# Fitting an antibody to Treponema 4-carboxymuconolactone decarboxylase

How does an antibody hold a surface where charges, exposed backbone and greasy side chains sit side by side? That is the problem posed by this largely helical site on 4-carboxymuconolactone decarboxylase from Treponema.

Here is the target: MRKVTDGRDYLGAYAPKFAEINDDILFGKVWAETEKLGAKERSMITIAALIGSGITDANLKGHLQMGKENGITKDEFVEIVTQLAFYTGWPKAWSVFAVGQEVWPEEAKPKYHSDNK

And here is our starting antibody Fv: VH: QVQLVQSGAEVKKPGASVKVSCKASGYTFTVSYDSWVRQAPGQGIEWMGWINSKYGNTNYAQKVQGRVTMTTDRSTSTAYMDLRSLRSDDTAVYYCARSFVDPGFPLFFTNDLAVWGQGTTVTVSS VL: DVVMTQSPLSLPVTLGQPASISCRSSQSLLDKFFNTRLNWFQQRPGQSPRRLIYKVSERASGVPDRFSGSGSGTDFTLKISRVEAEDVGFYYCMQTYESPYTFGGGTKVEIK

Predicted structure:
């Protein structure tokens, strides 16, 4: 596993302490602890917190992409957002689905859709 | 959309310096990374380093560490690579290439060299 | 340093036929926090390189869908489903997983 430097590379000149904590503590210690709580579960928790806080921009998209890499399926993503809609607000869920479709693209409709029988 | 235009060809003697410019036009992001790479005649591509276009911090390849300085001028949207103490094996085409970061979160930085300049030929001959 | 090894070094192909280029890294590029940072570039004769693929499998804007990338860990593949005359040139993989960022040695694609 590589040493995380992404915070330092992006913001280290402007906010060195924040960047250090981001790289060495948040990722290097909290996210790195996969024996007690796996990366998939950590991604689910982070996504839920972002949705609940009303963050639906590139930060959400990034964590959805991380979640997909950590094993969150399209079906699981749909269930997560559906669950959260009742606790964080129905309009937020619509916004989240718009972002999520960039990470899990829609499948093409079947040629023989059931309502054509 | 973004275009990178580099300065013209240079012929140098060993021990001299060269400074190559890379001017961006079109849309600019608040943060991007300008990488410099080179390609010797008939050879593959070698990464030299990058500069954060907004904050000016750098990451240099060890092979050129101590001889290279990368800078940026935000007022003219121009990046510079200054290579000193030139040797004949520095003869190459030098490219700038820009990586873009989605707004708001550094986790999306991949340094993927999305847009490339046209190249600047630097010839070092004794 | 991460060494990127491409094969084949030369790939003569027949127009309309598939082509496949392999890239292997000396260590795993798996990065479950940040997308796997493996890129593919095309360099046509006399031109600068251009990005084809990033994040292993994401096509860059304007790149035809006949180009696809796949792989994981240490083994990565660029495929051209139906080679066209404009696909002649050199192809390079590149990792930005760790500094120094490194390119493969290149694969020359040419028409038989």

Every complex we discuss is a computed model, and every outcome is a prediction rather than a measurement. Numbering runs sequentially along each chain. We compare each variant with the working design, the best one so far.

## Heavy-chain Y33N and G104P

This pair is predicted to destabilize the complex severely. Heavy-chain Tyr33 hydrogen-bonds to the backbone of target Asp9 and Tyr10, while the backbone of heavy-chain Gly104 bonds to target Asn59. The variant has no reliable pose. Asparagine may fall short, or proline may distort the loop. We keep neither.

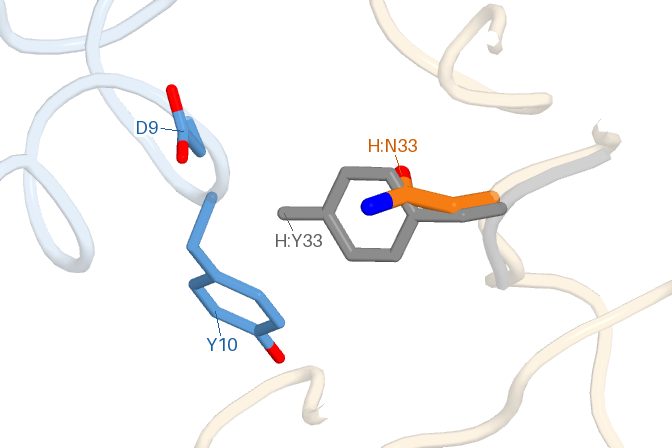
Heavy-chain Y33N overlaid on the earlier pose, with the old side chain gray, the new one orange, and target Asp9 and Tyr10 blue. Throughout, dashed lines are the polar contacts of just the one model drawn; only those that persist from model to model count as bonds in the text.

## Heavy-chain N52D and light-chain F33L

After these changes, binding is tentatively predicted to fall sharply. Heavy-chain Asn52 also bonds to the backbone of target Asp9 and Tyr10, and light-chain Phe33 rests against target Met1, Phe27, Trp31 and Met66. The new contacts are uncertain, but aspartate lacks asparagine's hydrogen-bond donor, and leucine offers less surface. Both are dropped.

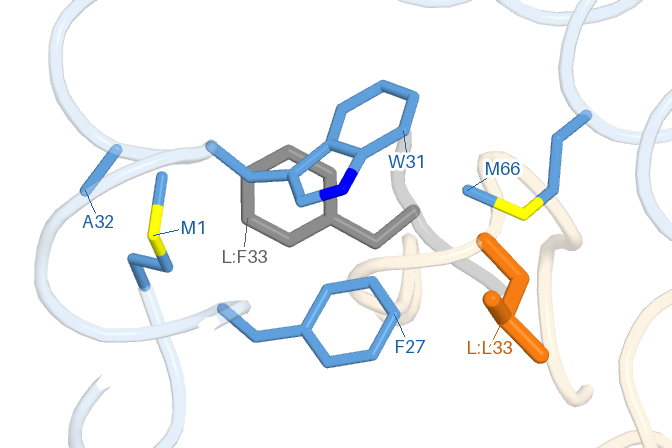
Light-chain F33L overlaid on the earlier pose, near target Met1, Phe27, Trp31 and Met66.

## Heavy-chain Y55E and light-chain Y97R

Here the computed affinity moves far downward. Heavy-chain Tyr55 covers target Leu11, Ala13 and Tyr14, while light-chain Tyr97 lies against target Arg2 and bonds to its backbone. Without a dependable pose, we can only suspect that glutamate suits the nonpolar patch poorly, or that the arginines repel. Both tyrosines stay.

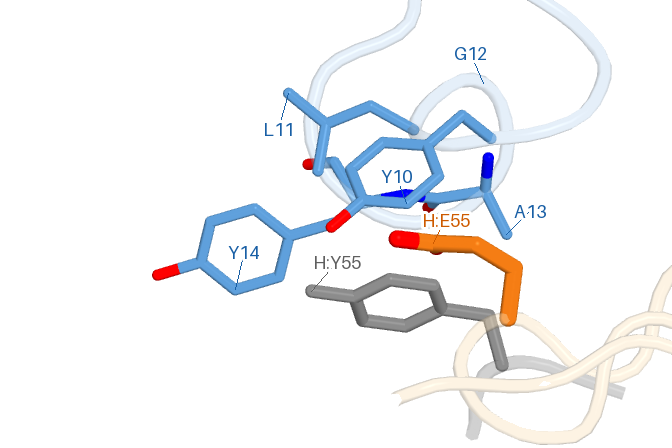
Heavy-chain Y55E overlaid on the earlier pose, near target Leu11, Ala13 and Tyr14.

## Heavy-chain N52R and L107Y

This variant is modelled as a badly compromised binder, and we set it aside. It replaces the backbone-binding amide of heavy-chain Asn52 and enlarges heavy-chain Leu107, which only grazes target Phe27, His63 and Met66. Crowding is plausible at either position, although no clear pose confirms it.

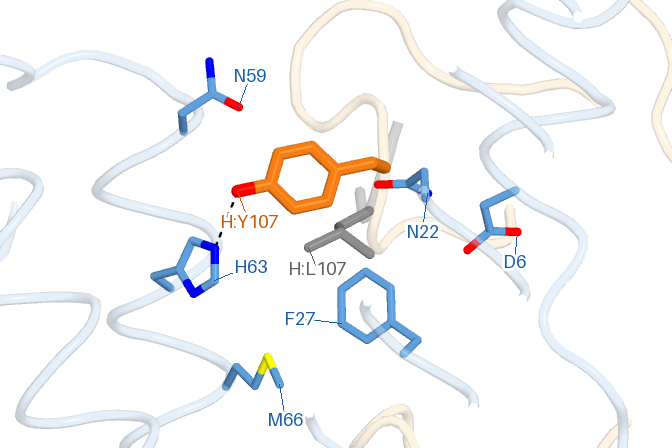
Heavy-chain L107Y, near target Phe27, His63 and Met66.

## Heavy-chain Y55F and light-chain K32N

For predicted binding, this pair is harmful. Heavy-chain position 55 keeps its ring but loses its hydroxyl. Light-chain Lys32, which brushes target Thr34, Met66, Glu69 and Asn70, loses its charge. The old contacts do not explain the decline, and the new ones are unresolved. Neither change is retained.

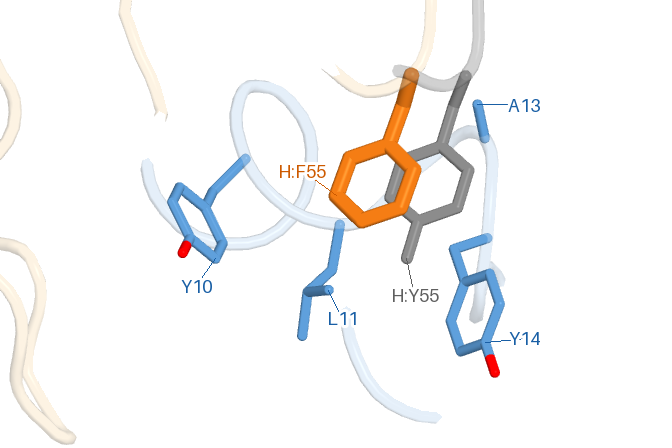
Heavy-chain Y55F, near target Tyr10, Leu11, Ala13 and Tyr14.

## Heavy-chain W50Y

The prediction for W50Y is much weaker binding than the working design. Heavy-chain Trp50, in CDR-H2, presses against target Asp9. With tyrosine there, the antibody cannot be placed confidently. Since this change comes alone, we can infer that simply being aromatic is not enough here.

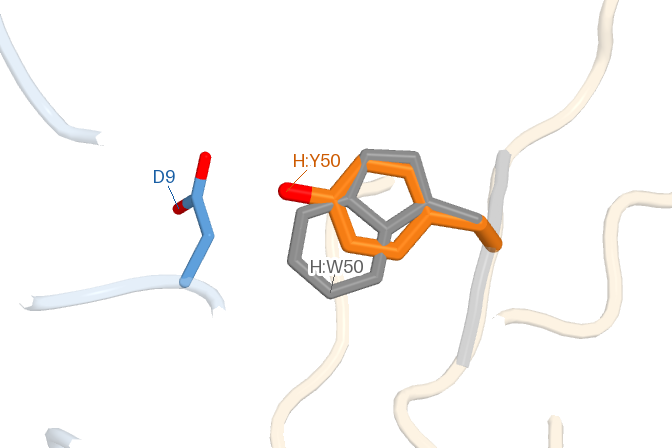
Heavy-chain W50Y overlaid on the earlier pose, beside target Asp9.

## Heavy-chain W50K

W50K is predicted to destabilize the complex greatly. You might expect lysine to pair with target Asp9, yet no trustworthy pose emerges. Both replacements suggest that tryptophan's broad ring matters, perhaps by also supporting neighbouring loops. Tryptophan stays.

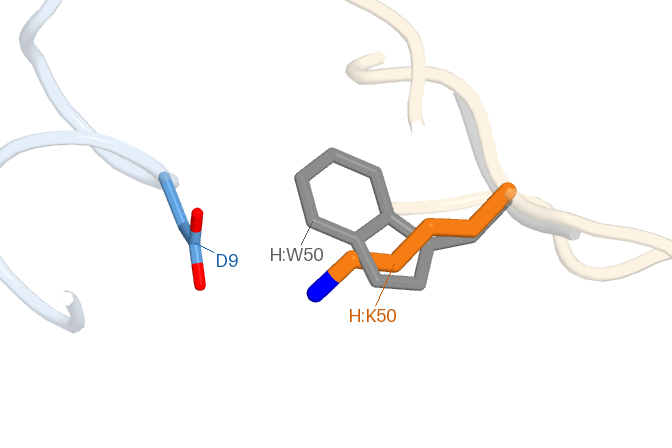
Heavy-chain W50K overlaid on the earlier pose, beside target Asp9.

## Light-chain F33M

Predicted binding after F33M appears about unchanged. Methionine keeps contact with target Phe27 and Met66, but trades Met1 and Trp31 for Val4 and Asp6. The pose shifts, bringing heavy-chain Leu107 onto target Asn22 and light-chain Asp31 near the like-charged target Asp6. Gains and costs may cancel, and we stay with the starting design.

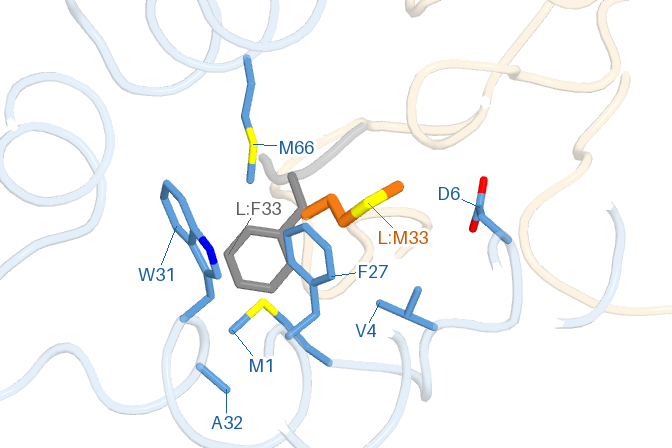
Light-chain F33M, near target Val4, Asp6, Phe27 and Met66.

## Light-chain D31E

Under D31E, the computed affinity moves upward. Light-chain Asp31, in CDR-L1, forms a salt bridge with target Arg2. Glutamate preserves that bridge and also packs against the arginine, probably thanks to its extra methylene. Light-chain Phe33 gains contact with target Ala39 as well. This becomes the working design.

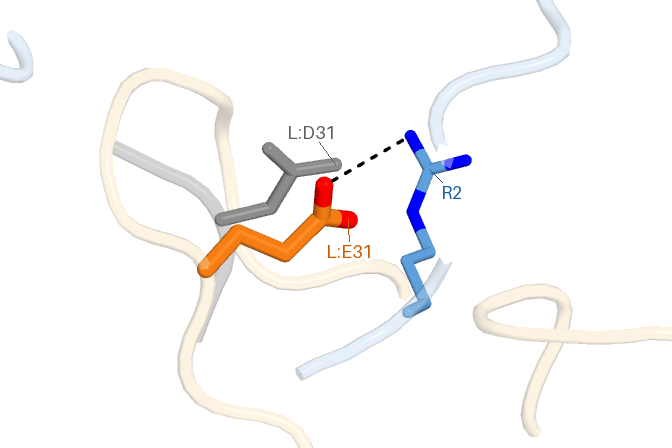
Light-chain D31E, beside target Arg2.

## Light-chain F33R and N35A

This variant behaves in the model as an improved binder. In the working design, light-chain Phe33 touches target Trp31, Ala32, Ala39 and Met66. Arginine packs against target Met1, Trp31 and Ala32 and hydrogen-bonds to the backbone of target Arg2 and Phe27, which a phenyl ring cannot do. Its own backbone bonds to target Asn70.

Light-chain Ala35 gives up asparagine's hydrogen bond to target Glu69 but still touches it, and light-chain Lys55 now forms a salt bridge with that glutamate. Meanwhile, light-chain Glu31 loses its bridge to target Arg2. The new polar contacts seem to outweigh the losses, though we cannot credit either change alone. Both carry forward.

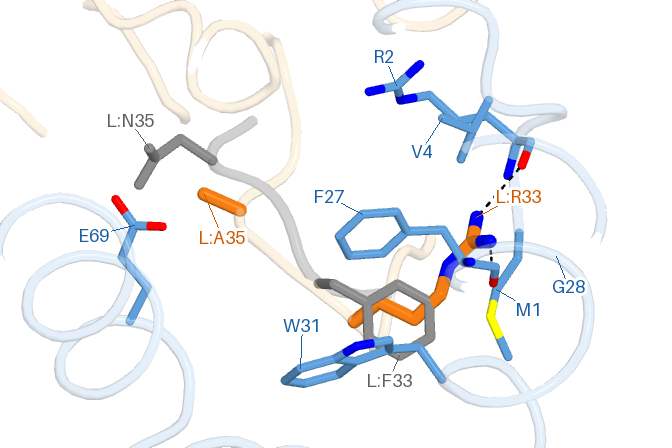
Light-chain F33R and N35A, near target Met1, Arg2, Phe27, Trp31 and Glu69.

## Heavy-chain G104M and light-chain R37V

These changes are very harmful to predicted binding. Heavy-chain Met104 touches target Ala58 in place of glycine's backbone bond to target Asn59. Light-chain Arg37, although close to the positive target Arg2, forms a salt bridge with target Asp6, whereas valine makes no lasting contact. The pose shifts, and either lost interaction could be responsible. We keep neither change.

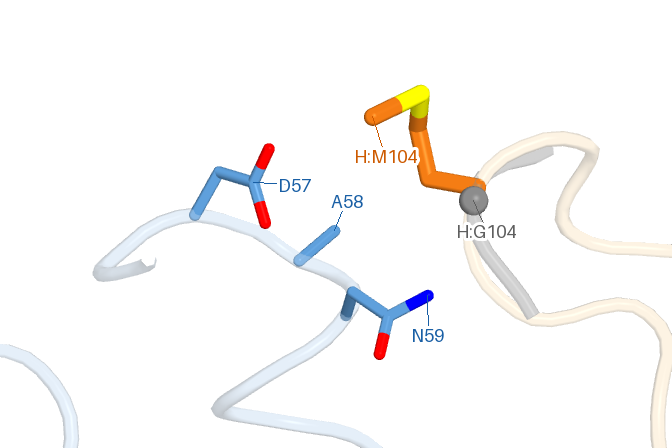
Heavy-chain G104M, near target Asp57, Ala58 and Asn59.

## Heavy-chain F105Q and P106M

The computed verdict is greatly weakened binding relative to the working design. Heavy-chain Phe105, in CDR-H3, lies across target Asn59, Gly62 and His63, while glutamine merely skims target Ala58 and Lys61. Heavy-chain Met106 retains proline's contact with target Tyr10. Lost ring packing or a looser loop may be the cause, and the pair is discarded.

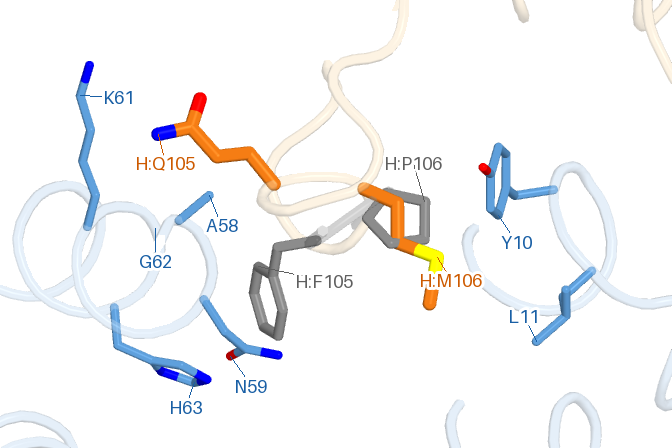
Heavy-chain F105Q and P106M, near target Tyr10, Asn59, Gly62 and His63.

## Heavy-chain L107S and light-chain F34S

This pair is expected to destabilize the complex strongly. Heavy-chain Leu107 by now sits against target Asp6 and Phe27, and light-chain Phe34 against target Val4, Phe27 and Met66. The serines hardly reach the target, and the salt bridge to target Glu69 disappears. Small polar groups probably leave the hydrophobic patch uncovered. The working design stands.

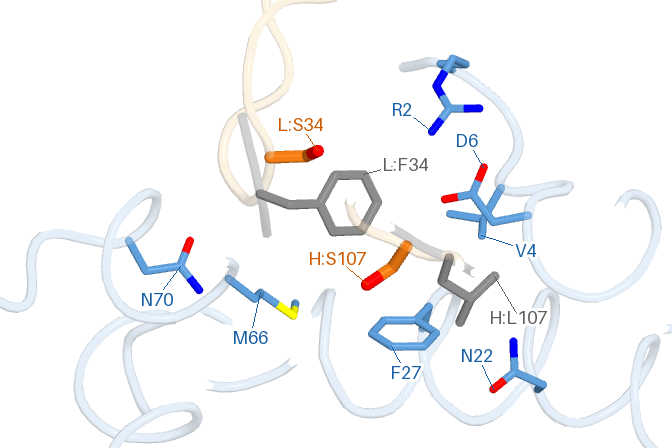
Heavy-chain L107S and light-chain F34S, near target Val4, Asp6, Phe27 and Met66.

## Heavy-chain Y55R and L107R

After these changes, the tentative prediction is much reduced binding. They replace a ring resting on target Ala13 and Tyr14, and a leucine resting on target Asp6 and Phe27. No convincing pose results, but burying charge on such largely nonpolar surfaces is likely costly. Neither arginine is kept.

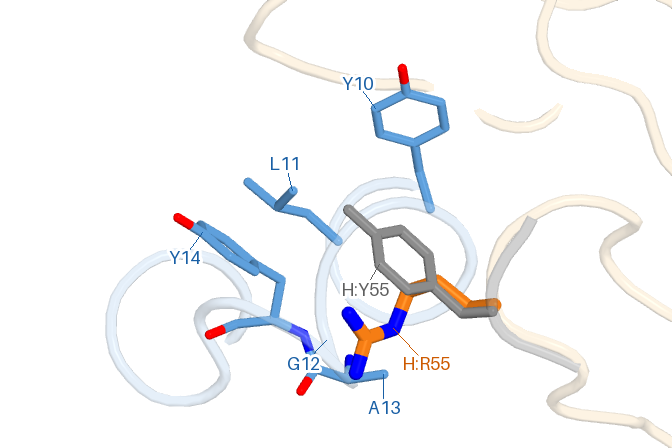
Heavy-chain Y55R overlaid on the earlier pose, near target Ala13 and Tyr14.

## Light-chain E31D and K32E

With this pair, predicted affinity moves upward. Light-chain Glu31 now only grazes target Met1 and Arg2. The restored aspartate packs against that methionine and bonds to the arginine's backbone. Light-chain Glu32 keeps lysine's contact with target Thr34 and adds a hydrogen bond to it. The preferred length at position 31 may depend on its neighbours, although the two changes cannot be separated here. We keep both.

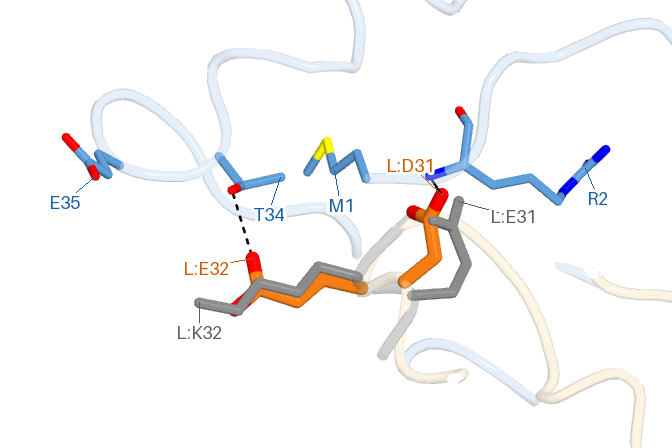
Light-chain E31D and K32E, near target Met1, Arg2, Thr34 and Glu35.

## What this target wants from a binder

The best design overall carries light-chain K32E, F33R and N35A: VH: QVQLVQSGAEVKKPGASVKVSCKASGYTFTVSYDSWVRQAPGQGIEWMGWINSKYGNTNYAQKVQGRVTMTTDRSTSTAYMDLRSLRSDDTAVYYCARSFVDPGFPLFFTNDLAVWGQGTTVTVSS VL: DVVMTQSPLSLPVTLGQPASISCRSSQSLLDERFATRLNWFQQRPGQSPRRLIYKVSERASGVPDRFSGSGSGTDFTLKISRVEAEDVGFYYCMQTYESPYTFGGGTKVEIK

It is predicted to bind far better than the start, with moderate confidence in the modelled interface.

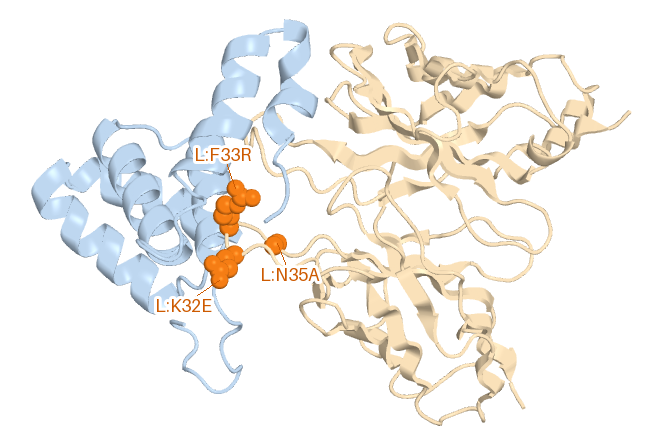
The final complex, with the target pale blue, the binder pale orange, and side chains that differ from the start as orange spheres.

On the heavy chain, the predictions favor keeping Trp50 against target Asp9, Tyr33 and Asn52 as hydrogen-bond partners for the nearby target backbone, and Tyr55 over target Ala13 and Tyr14. They also favor hydrophobic cover: heavy-chain Phe105 on target Gly62, with heavy-chain Leu107 and light-chain Phe34 around target Phe27. Except for Trp50, this evidence comes from paired changes.

On the light chain, they favor Asp31 and Arg33 bonding to target backbone, Glu32 reaching target Thr34, and Arg37 pairing with target Asp6. At target Glu69, they favor a small light-chain Ala35 alongside a salt bridge from light-chain Lys55.

They argue against putting charges or small polar groups on the nonpolar patches, replacing heavy-chain Gly104 or Pro106, and disturbing the heavy chain's hold on target Asp9 and Tyr10.